The surface covered by this nanobody lay on a DUF2093 domain-containing protein from Hyphomicrobiaceae. At its centre, a short loop between two strands offered small side chains and exposed backbone, with charged residues around it and a helix alongside. All structures and outcomes described here were computed, and none was measured in an experiment.

Target sequence: MSTADTLLGLKTEARVKYLDSDFQVMAPGDFVRCAVTAKPIAISDLKYWSVDLQEPYLNAEVSARRYKELQEQK

Starting nanobody: QVKLEESGGGLVQAGRSLRLSCAASEHISRFKYMGWFRQAPGKERESVAVISVYYGSTSYADSVKGRFTISRDNAKKTLYLQMNSLKPEDTAVYYCAARPYDPDAVWSWGQGTQVTVSS

A model of the two together, with the target as the first chain:
């Protein structure tokens, strides 16, 4: 399944600080990169992240997989 | 400071292949992401292929998907870009880049290698 339409126009990577209920843009940009899949995430689509790891995730499924993986590594 | 040195660029006919290499001064495991970017004349730099180093997951620009493959050799501290079925629109300076785990860090860039695809 292609993510082509979500990748178009993403030129400048933002730097973002992740907080419990929000994120702060520290350096402006169009996207952040999913820590698991390496795919770009438009800032307007960014909904899932880890505060402890400072990692953004592409979607709920990826976020859930990352959470599960971390529990199993304990 | 990590140093990244690209090689393997050159002039090639459309439809043929090239393999780019990027030698890193540090072990690849110290980076969160590594990737290949390109800049054609008069255009902005764009991502071509990026790998999430820990996971091994890769992401490609739609224009190269199915034709280009990013890979690495951890022992040699080397990142590769295999470029198959090259087209004239792939003509650009290709840059190797790496980003560390520090959330405040920025990408480090190589000096670039020219790839020119003639029809």
């Amino acid at each position: 399944m292609s993510t082509a339409d979500t990748l178009l126009g993403l030129k400048t990577e933002a730097r973002v600080k992740y907080l419990d209920s929000d994120f702060q843009v520290m350096a402006p940009g169009d996207f952040v990169r999913c820590a698991v899949t390496a795919k770009p995430i438009a800032i307007s689509d960014l909904k899932y992240w880890s505060v402890d790891l400072q990692e953004p995730y592409l979607n709920a499924e990826v976020s859930a997989r990352r959470y599960k993986e971390l529990q199993e590594q304990k | 400071q990590v140093k990244l040195e690209e090689s393997g660029g050159g002039l090639v006919q459309a439809g043929r292949s090239l393999r780019l290499s990027c030698a890193a001064s540090e072990h690849i495991s110290r980076f969160k992401y590594m990737g290949w970017f390109r800049q054609a004349p008069g255009k902005e730099r764009e991502s071509v292929a990026v790998i999430s180093v820990y996971y091994g997951s890769t992401s490609y620009a739609d224009s190269v998907k199915g034709r280009f493959t990013i890979s690495r050799d951890n022992a040699k501290k080397t990142l590769y870009l295999q470029m198959n079925s090259l087209k004239p629109e792939d003509t650009a300076v290709y840059y190797c880049a790496a980003r560390p785990y520090d959330p405040d860090a920025v990408w480090s860039w190589g000096q670039g290698t020219q790839v020119t695809v003639s029809s």

Numbering runs sequentially along each chain and follows no antibody scheme. At the start, CDR1 and CDR2 covered the target's central stretch from R33 to K39, CDR2 also reached the helix at R66 and E69, and CDR3 met the target's E13.

## Candidate 1

The substitutions were K to R at position 32, Y to F at position 33 and R to K at position 99. Binder K32 and R99 had formed salt bridges with target E55 and E13 respectively, while Y33 lay on target R33 to A35 and hydrogen-bonded to the backbone.

The candidate came out ahead in the prediction, and all three were carried forward. R32 kept its bridge, F33 traded the hydrogen bond for contact with target A38, and K99 only grazed E13. Elsewhere, binder D104 gained a bridge to target R15. Broader nonpolar packing may have helped, though no substitution was isolated.

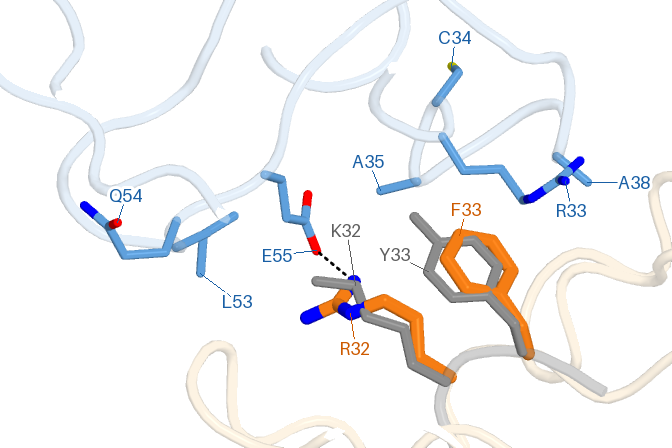
Y to F at position 33 and K to R at position 32, old side chains gray and new ones orange, with target residues including A35, A38 and E55 in blue. Throughout, dashed lines are the polar contacts of just the one model drawn; only those that persist from model to model count as bonds in the text.

## Candidate 2

Next came I to L at position 28, S to T at position 52 and Y to K at position 54. Binder I28 had no lasting contact, S52 hydrogen-bonded to the backbone of target A35, and Y54 to target Q73.

The prediction put this one far ahead, making it the best design so far. L28 stayed off the target. T52 bonded to the backbone of target V36 and nestled against V36 and A38, while K54 paired with target E69 despite the nearby positive R66. The added methyl group and the salt bridge were both plausible contributors.

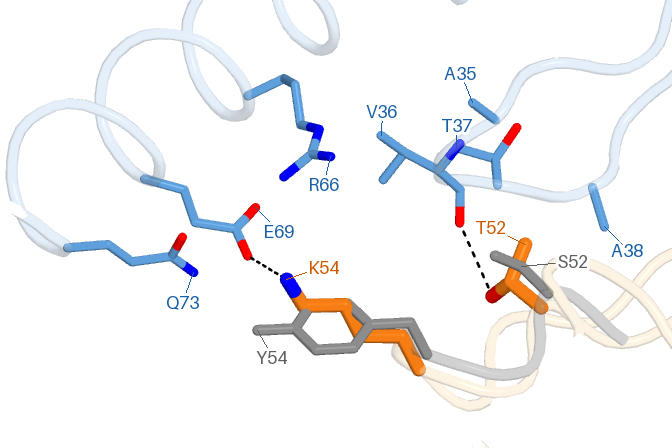
S to T at position 52 and Y to K at position 54, with target V36, A38 and E69.

## Candidate 3

This combined V to Y at position 50, T to Y at position 52 and K to Y at position 99. Binder V50 had touched target R33 and A38, T52 had held the central loop, and K99 by then bridged to target E13.

It fell far behind, with no reliable placement on the target. The rings probably needed more room than CDR2 had against the loop.

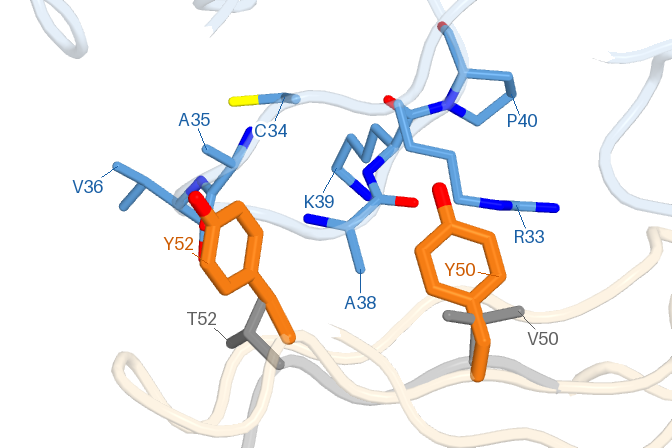
V to Y at position 50 and T to Y at position 52, laid onto the earlier pose beside target R33, V36 and A38.

## Candidate 4

The substitutions were K to V at position 54, Y to F at position 55 and W to H at position 107. Binder K54 had paired with target E69, Y55 had hydrogen-bonded to R66 and E69, and W107 to target E13.

This came out far behind, and its pose was uncertain. Stripping the polar groups that faced the helix was a likely cause.

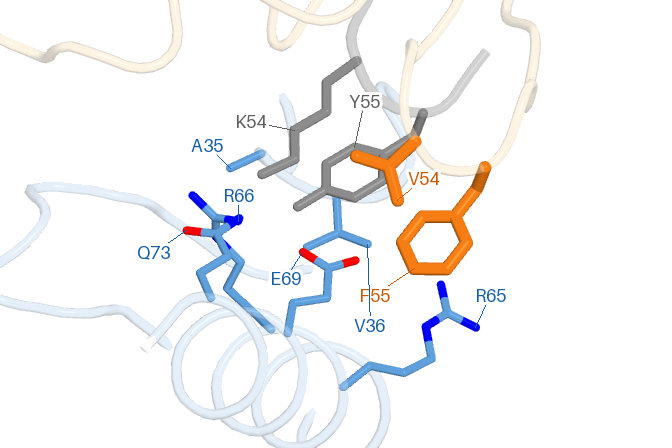
Y to F at position 55 and K to V at position 54, near target R66 and E69.

## Candidate 5

Here F to P at position 33 joined V to N at position 50 and K to N at position 54. Binder F33 and V50 had both rested on target R33 and A38, and K54 had bridged to E69.

The candidate landed far behind, without a dependable pose. It presumably suffered from losing nonpolar packing and a charge, and proline may have distorted CDR1.

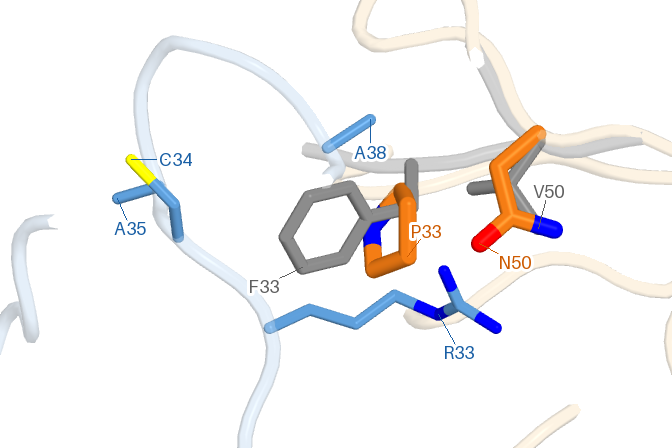
F to P at position 33 and V to N at position 50, laid onto the earlier pose by target R33 and A38.

## Candidate 6

A single substitution, D to L at position 104, replaced the CDR3 aspartate that had bridged to target R15.

It came out ahead and was kept. L104 lay against target R15, V16 and M26, with its backbone hydrogen-bonded to R15, while binder P103 and V106 settled onto target Y18 and R15 respectively. This patch apparently rewarded nonpolar contact and a backbone bond more than an ion pair.

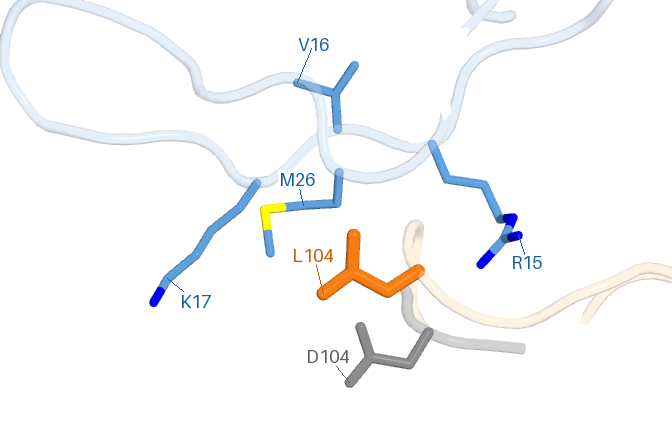
D to L at position 104, with target R15, V16 and M26.

## Candidate 7

CDR2 received V to I at position 50, K to G at position 54 and T to G at position 58. V50 had contacted target R33 and A38, K54 had paired with E69, and T58 had only skimmed the target.

The prediction placed it behind. I50 kept valine's partners, but G54 made no lasting contact and binder S57 let go of target V36 and T37. Besides removing a bridge, the glycines may have loosened CDR2.

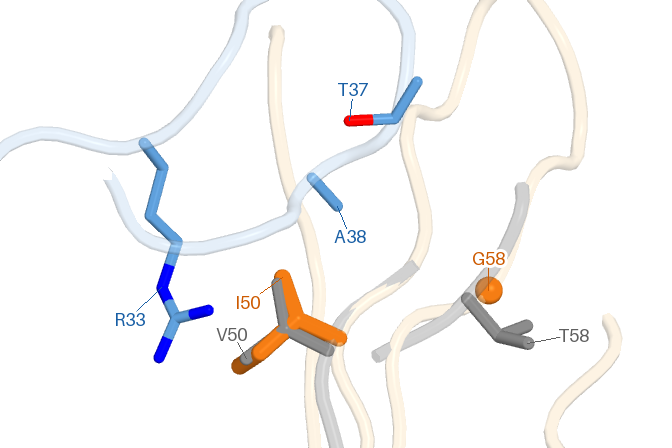
V to I at position 50 and T to G at position 58, with target R33, T37 and A38.

## Candidate 8

This carried I to F at position 51, A to Y at position 105 and W to F at position 107. Binder I51 and A105 had merely brushed target A38 and R15, whereas W107 hydrogen-bonded to E13.

It finished far behind. F51 and Y105 added no real contact, and F107 could not donate the hydrogen bond, although binder K99 picked up a bridge to target E13. The lost bond or poorly accommodated bulk may have been responsible.

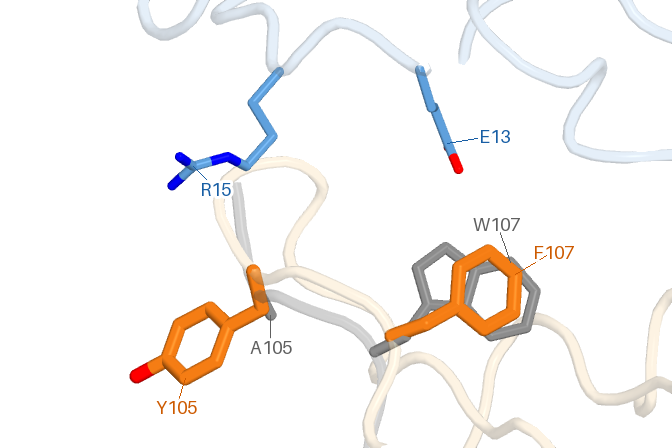
W to F at position 107 and A to Y at position 105, beside target E13 and R15.

## Candidate 9

The substitutions were F to M at position 33, S to T at position 59 and P to Q at position 103. Binder F33 had covered target R33 to A35 and A38, S59 had met A38 and K39, and P103 had met target Y18 and Q54.

This came out behind. M33 retained only target R33, T59 only A38, and Q103 shifted to target P56. Thinner packing was the probable cost.

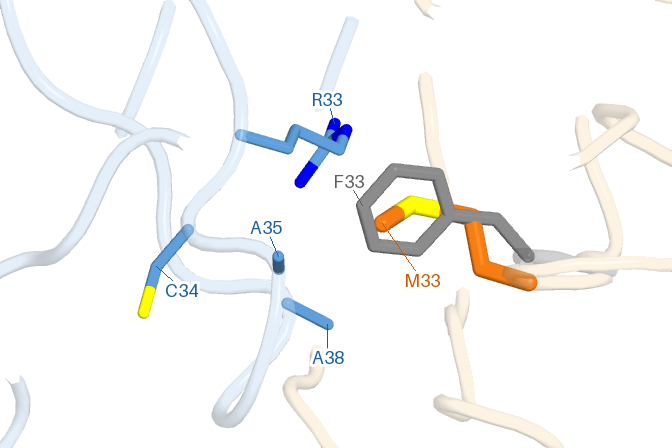
F to M at position 33, with target R33, C34, A35 and A38.

## Candidate 10

R to M at position 32 was tried alone. The arginine had leaned on target A35 and formed a salt bridge with target E55.

Methionine came out behind in the prediction. It kept A35 but lost E55, and binder K54 and P103 lost their links to target E69 and Y18. The positive charge seemed to help seat the wider interface.

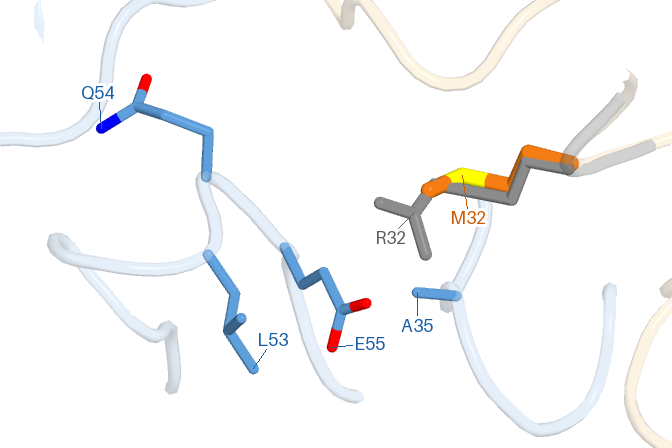
R to M at position 32, near target A35 and E55.

## Candidate 11

This brought together Y to F at position 55, S to M at position 57 and L to I at position 104. Binder Y55 had bonded to the target's helix, S57 to the backbone of V36, and L104 had filled the patch around target R15.

The result was far behind, with no trustworthy pose. Removing two hydrogen-bonding hydroxyls could explain it, though isoleucine's share was unknown.

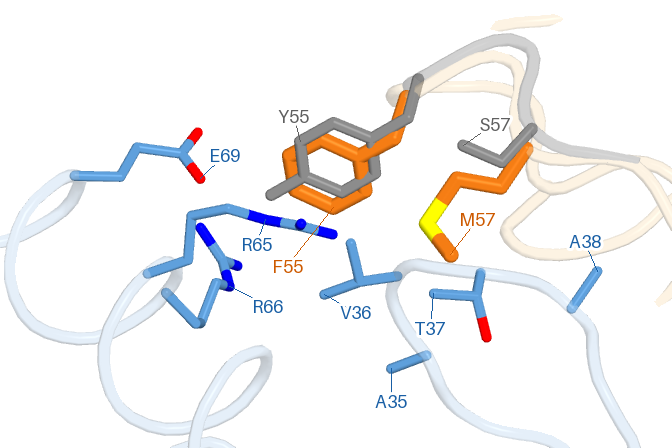
Y to F at position 55 and S to M at position 57, laid onto the earlier pose by target V36, R66 and E69.

## Candidate 12

CDR2 took T to I at position 52, Y to R at position 55 and S to Y at position 59. T52 had bonded to the backbone of target V36, Y55 to R66 and E69, and S59 had touched A38 and K39.

It trailed far behind. I52 packed against the loop without the hydrogen bond, R55 paired with target E69 but approached the like-charged R66, and Y59 reached target P40. Binder F33 lost target C34 and A35, suggesting that added bulk had disturbed the central fit.

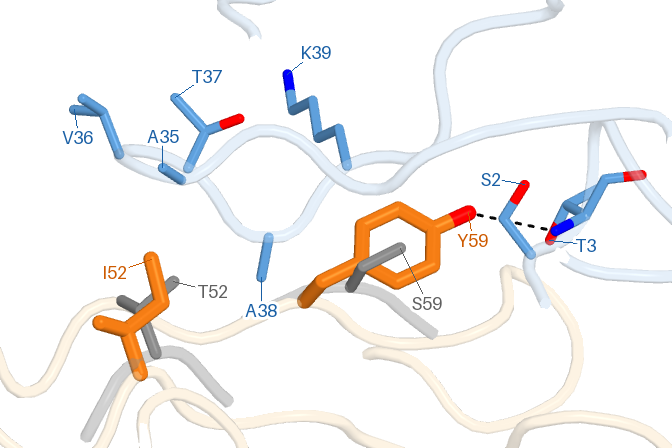
S to Y at position 59 and T to I at position 52, with target V36 to K39.

## Candidate 13

The sole substitution was S to L at position 59, where serine had sat against target A38 and K39.

That put the design far behind. Leucine kept only K39, and binder S47 and V50 both lost target R33. The site probably had little spare room, consistent with the earlier threonine and tyrosine candidates.

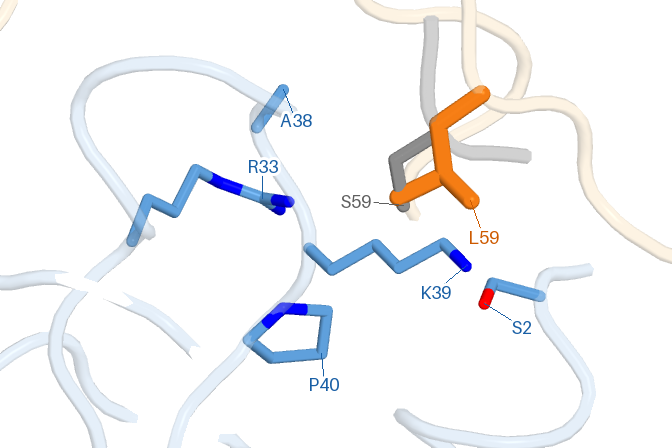
S to L at position 59, with target R33, A38 and K39.

## Candidate 14

This combined R to G at position 32, K to R at position 54 and S to T at position 57. Binder R32 and K54 had bridged to target E55 and E69 respectively, and S57 had held V36 and T37.

It came out behind. G32 lost contact, binder R54 switched to target E55 while lying near R66, and T57 preserved serine's contacts. Binder F33 and T52 lost target A35 and V36, so the rearranged charges may have shifted the centre.

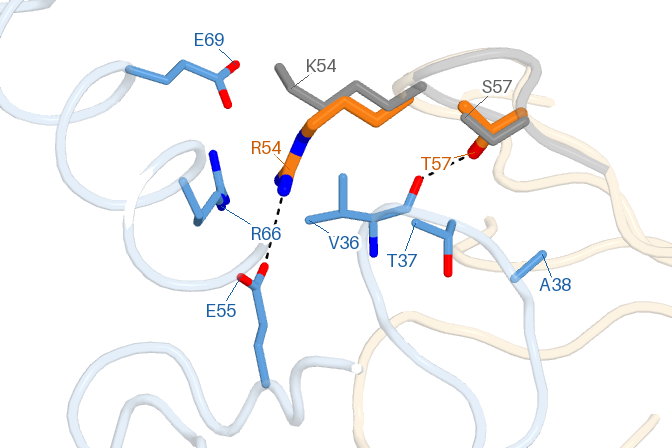
S to T at position 57 and K to R at position 54, with target V36, E55 and R66.

## Candidate 15

The substitutions were S to Y at position 57, L to M at position 104 and A to W at position 105. Binder S57 had bonded to the target's V36 backbone, L104 had covered R15, V16 and M26, and A105 had hardly reached R15.

The prediction left it far behind. M104 reproduced leucine's contacts and W105 remained marginal, while Y57 touched the loop without bonding to it. That missing bond was a reasonable suspect, though not isolated.

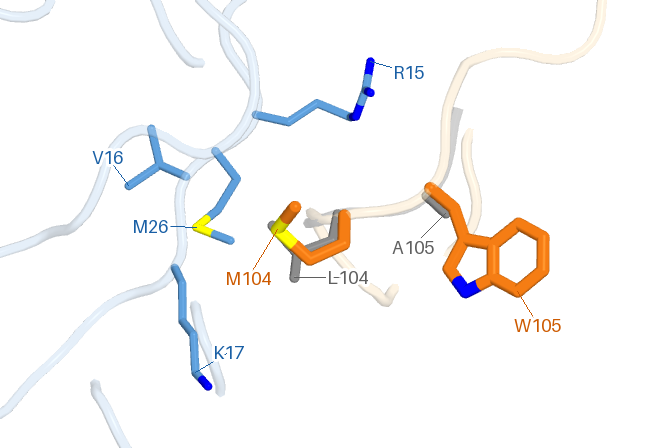
L to M at position 104 and A to W at position 105, with target R15, V16 and M26.

## Candidate 16

Here F to E at position 33 accompanied Y to N at position 55 and L to F at position 104. The old residues had engaged the target's central stretch, helix and R15 patch respectively.

The candidate came out far behind, and no convincing pose emerged. Placing a charge over the central alanines and shortening the reach to the helix may both have hurt.

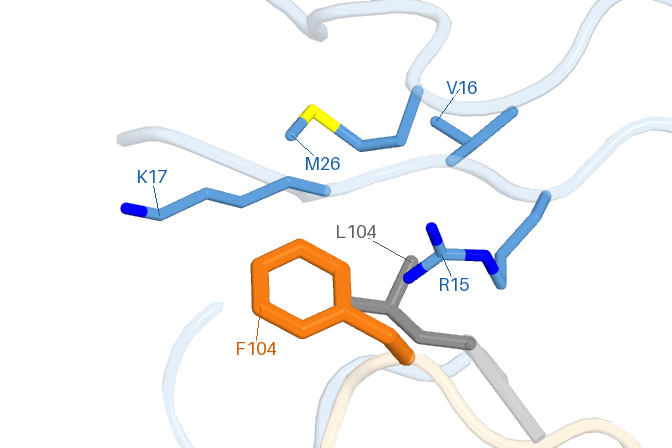
L to F at position 104, beside target R15, V16 and M26.

## Candidate 17

V to M at position 106 altered a CDR3 residue resting on target R15.

It came out about level with the best design so far and was not kept. Methionine also rested on R15, so its extra length apparently added little.

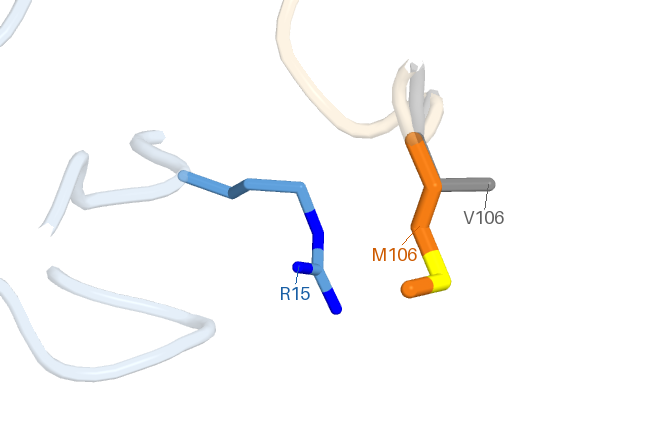
V to M at position 106, with target R15.

## What the predictions favored

The best design overall was candidate 6, which also carried the substitutions of candidates 1 and 2. It came out far ahead of the start, with a confidently predicted interface.

Its sequence: QVKLEESGGGLVQAGRSLRLSCAASEHLSRFRFMGWFRQAPGKERESVAVITVKYGSTSYADSVKGRFTISRDNAKKTLYLQMNSLKPEDTAVYYCAAKPYDPLAVWSWGQGTQVTVSS

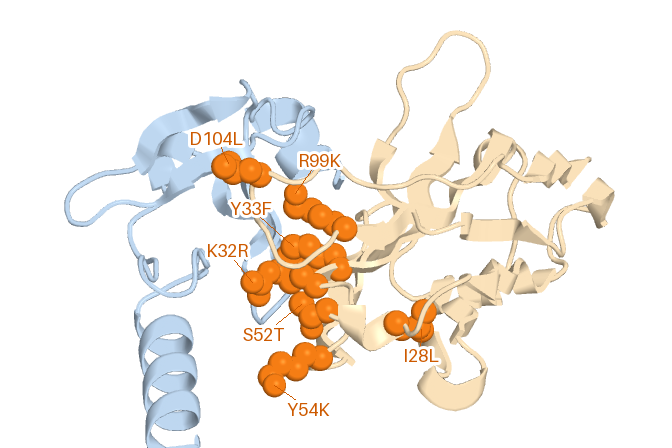
The whole final complex, target pale blue and binder pale orange, with side chains that differ from the start as orange spheres.

Over the target's central stretch, the predictions favored a close fit: phenylalanine at binder position 33, a compact nonpolar residue at 50, and small hydroxyl-bearing residues at 52 and 57 to bond with the backbone of target V36. Serine suited position 59, where leucine alone was very costly.

Around that centre, they favored positive side chains at binder positions 32 and 54, facing target E55 and E69, with tyrosine at 55 bonding to the helix and tryptophan at 107 to target E13. At position 104, leucine against target R15, V16 and M26 was preferred to aspartate. The preferences at 32, 59 and 104 rested on single substitutions, while the rest were inferred from combinations. The things to avoid, as predicted, were bulk where CDR2 met the central loop, glycines within CDR2, and the removal of groups that bonded to the target's backbone or glutamates.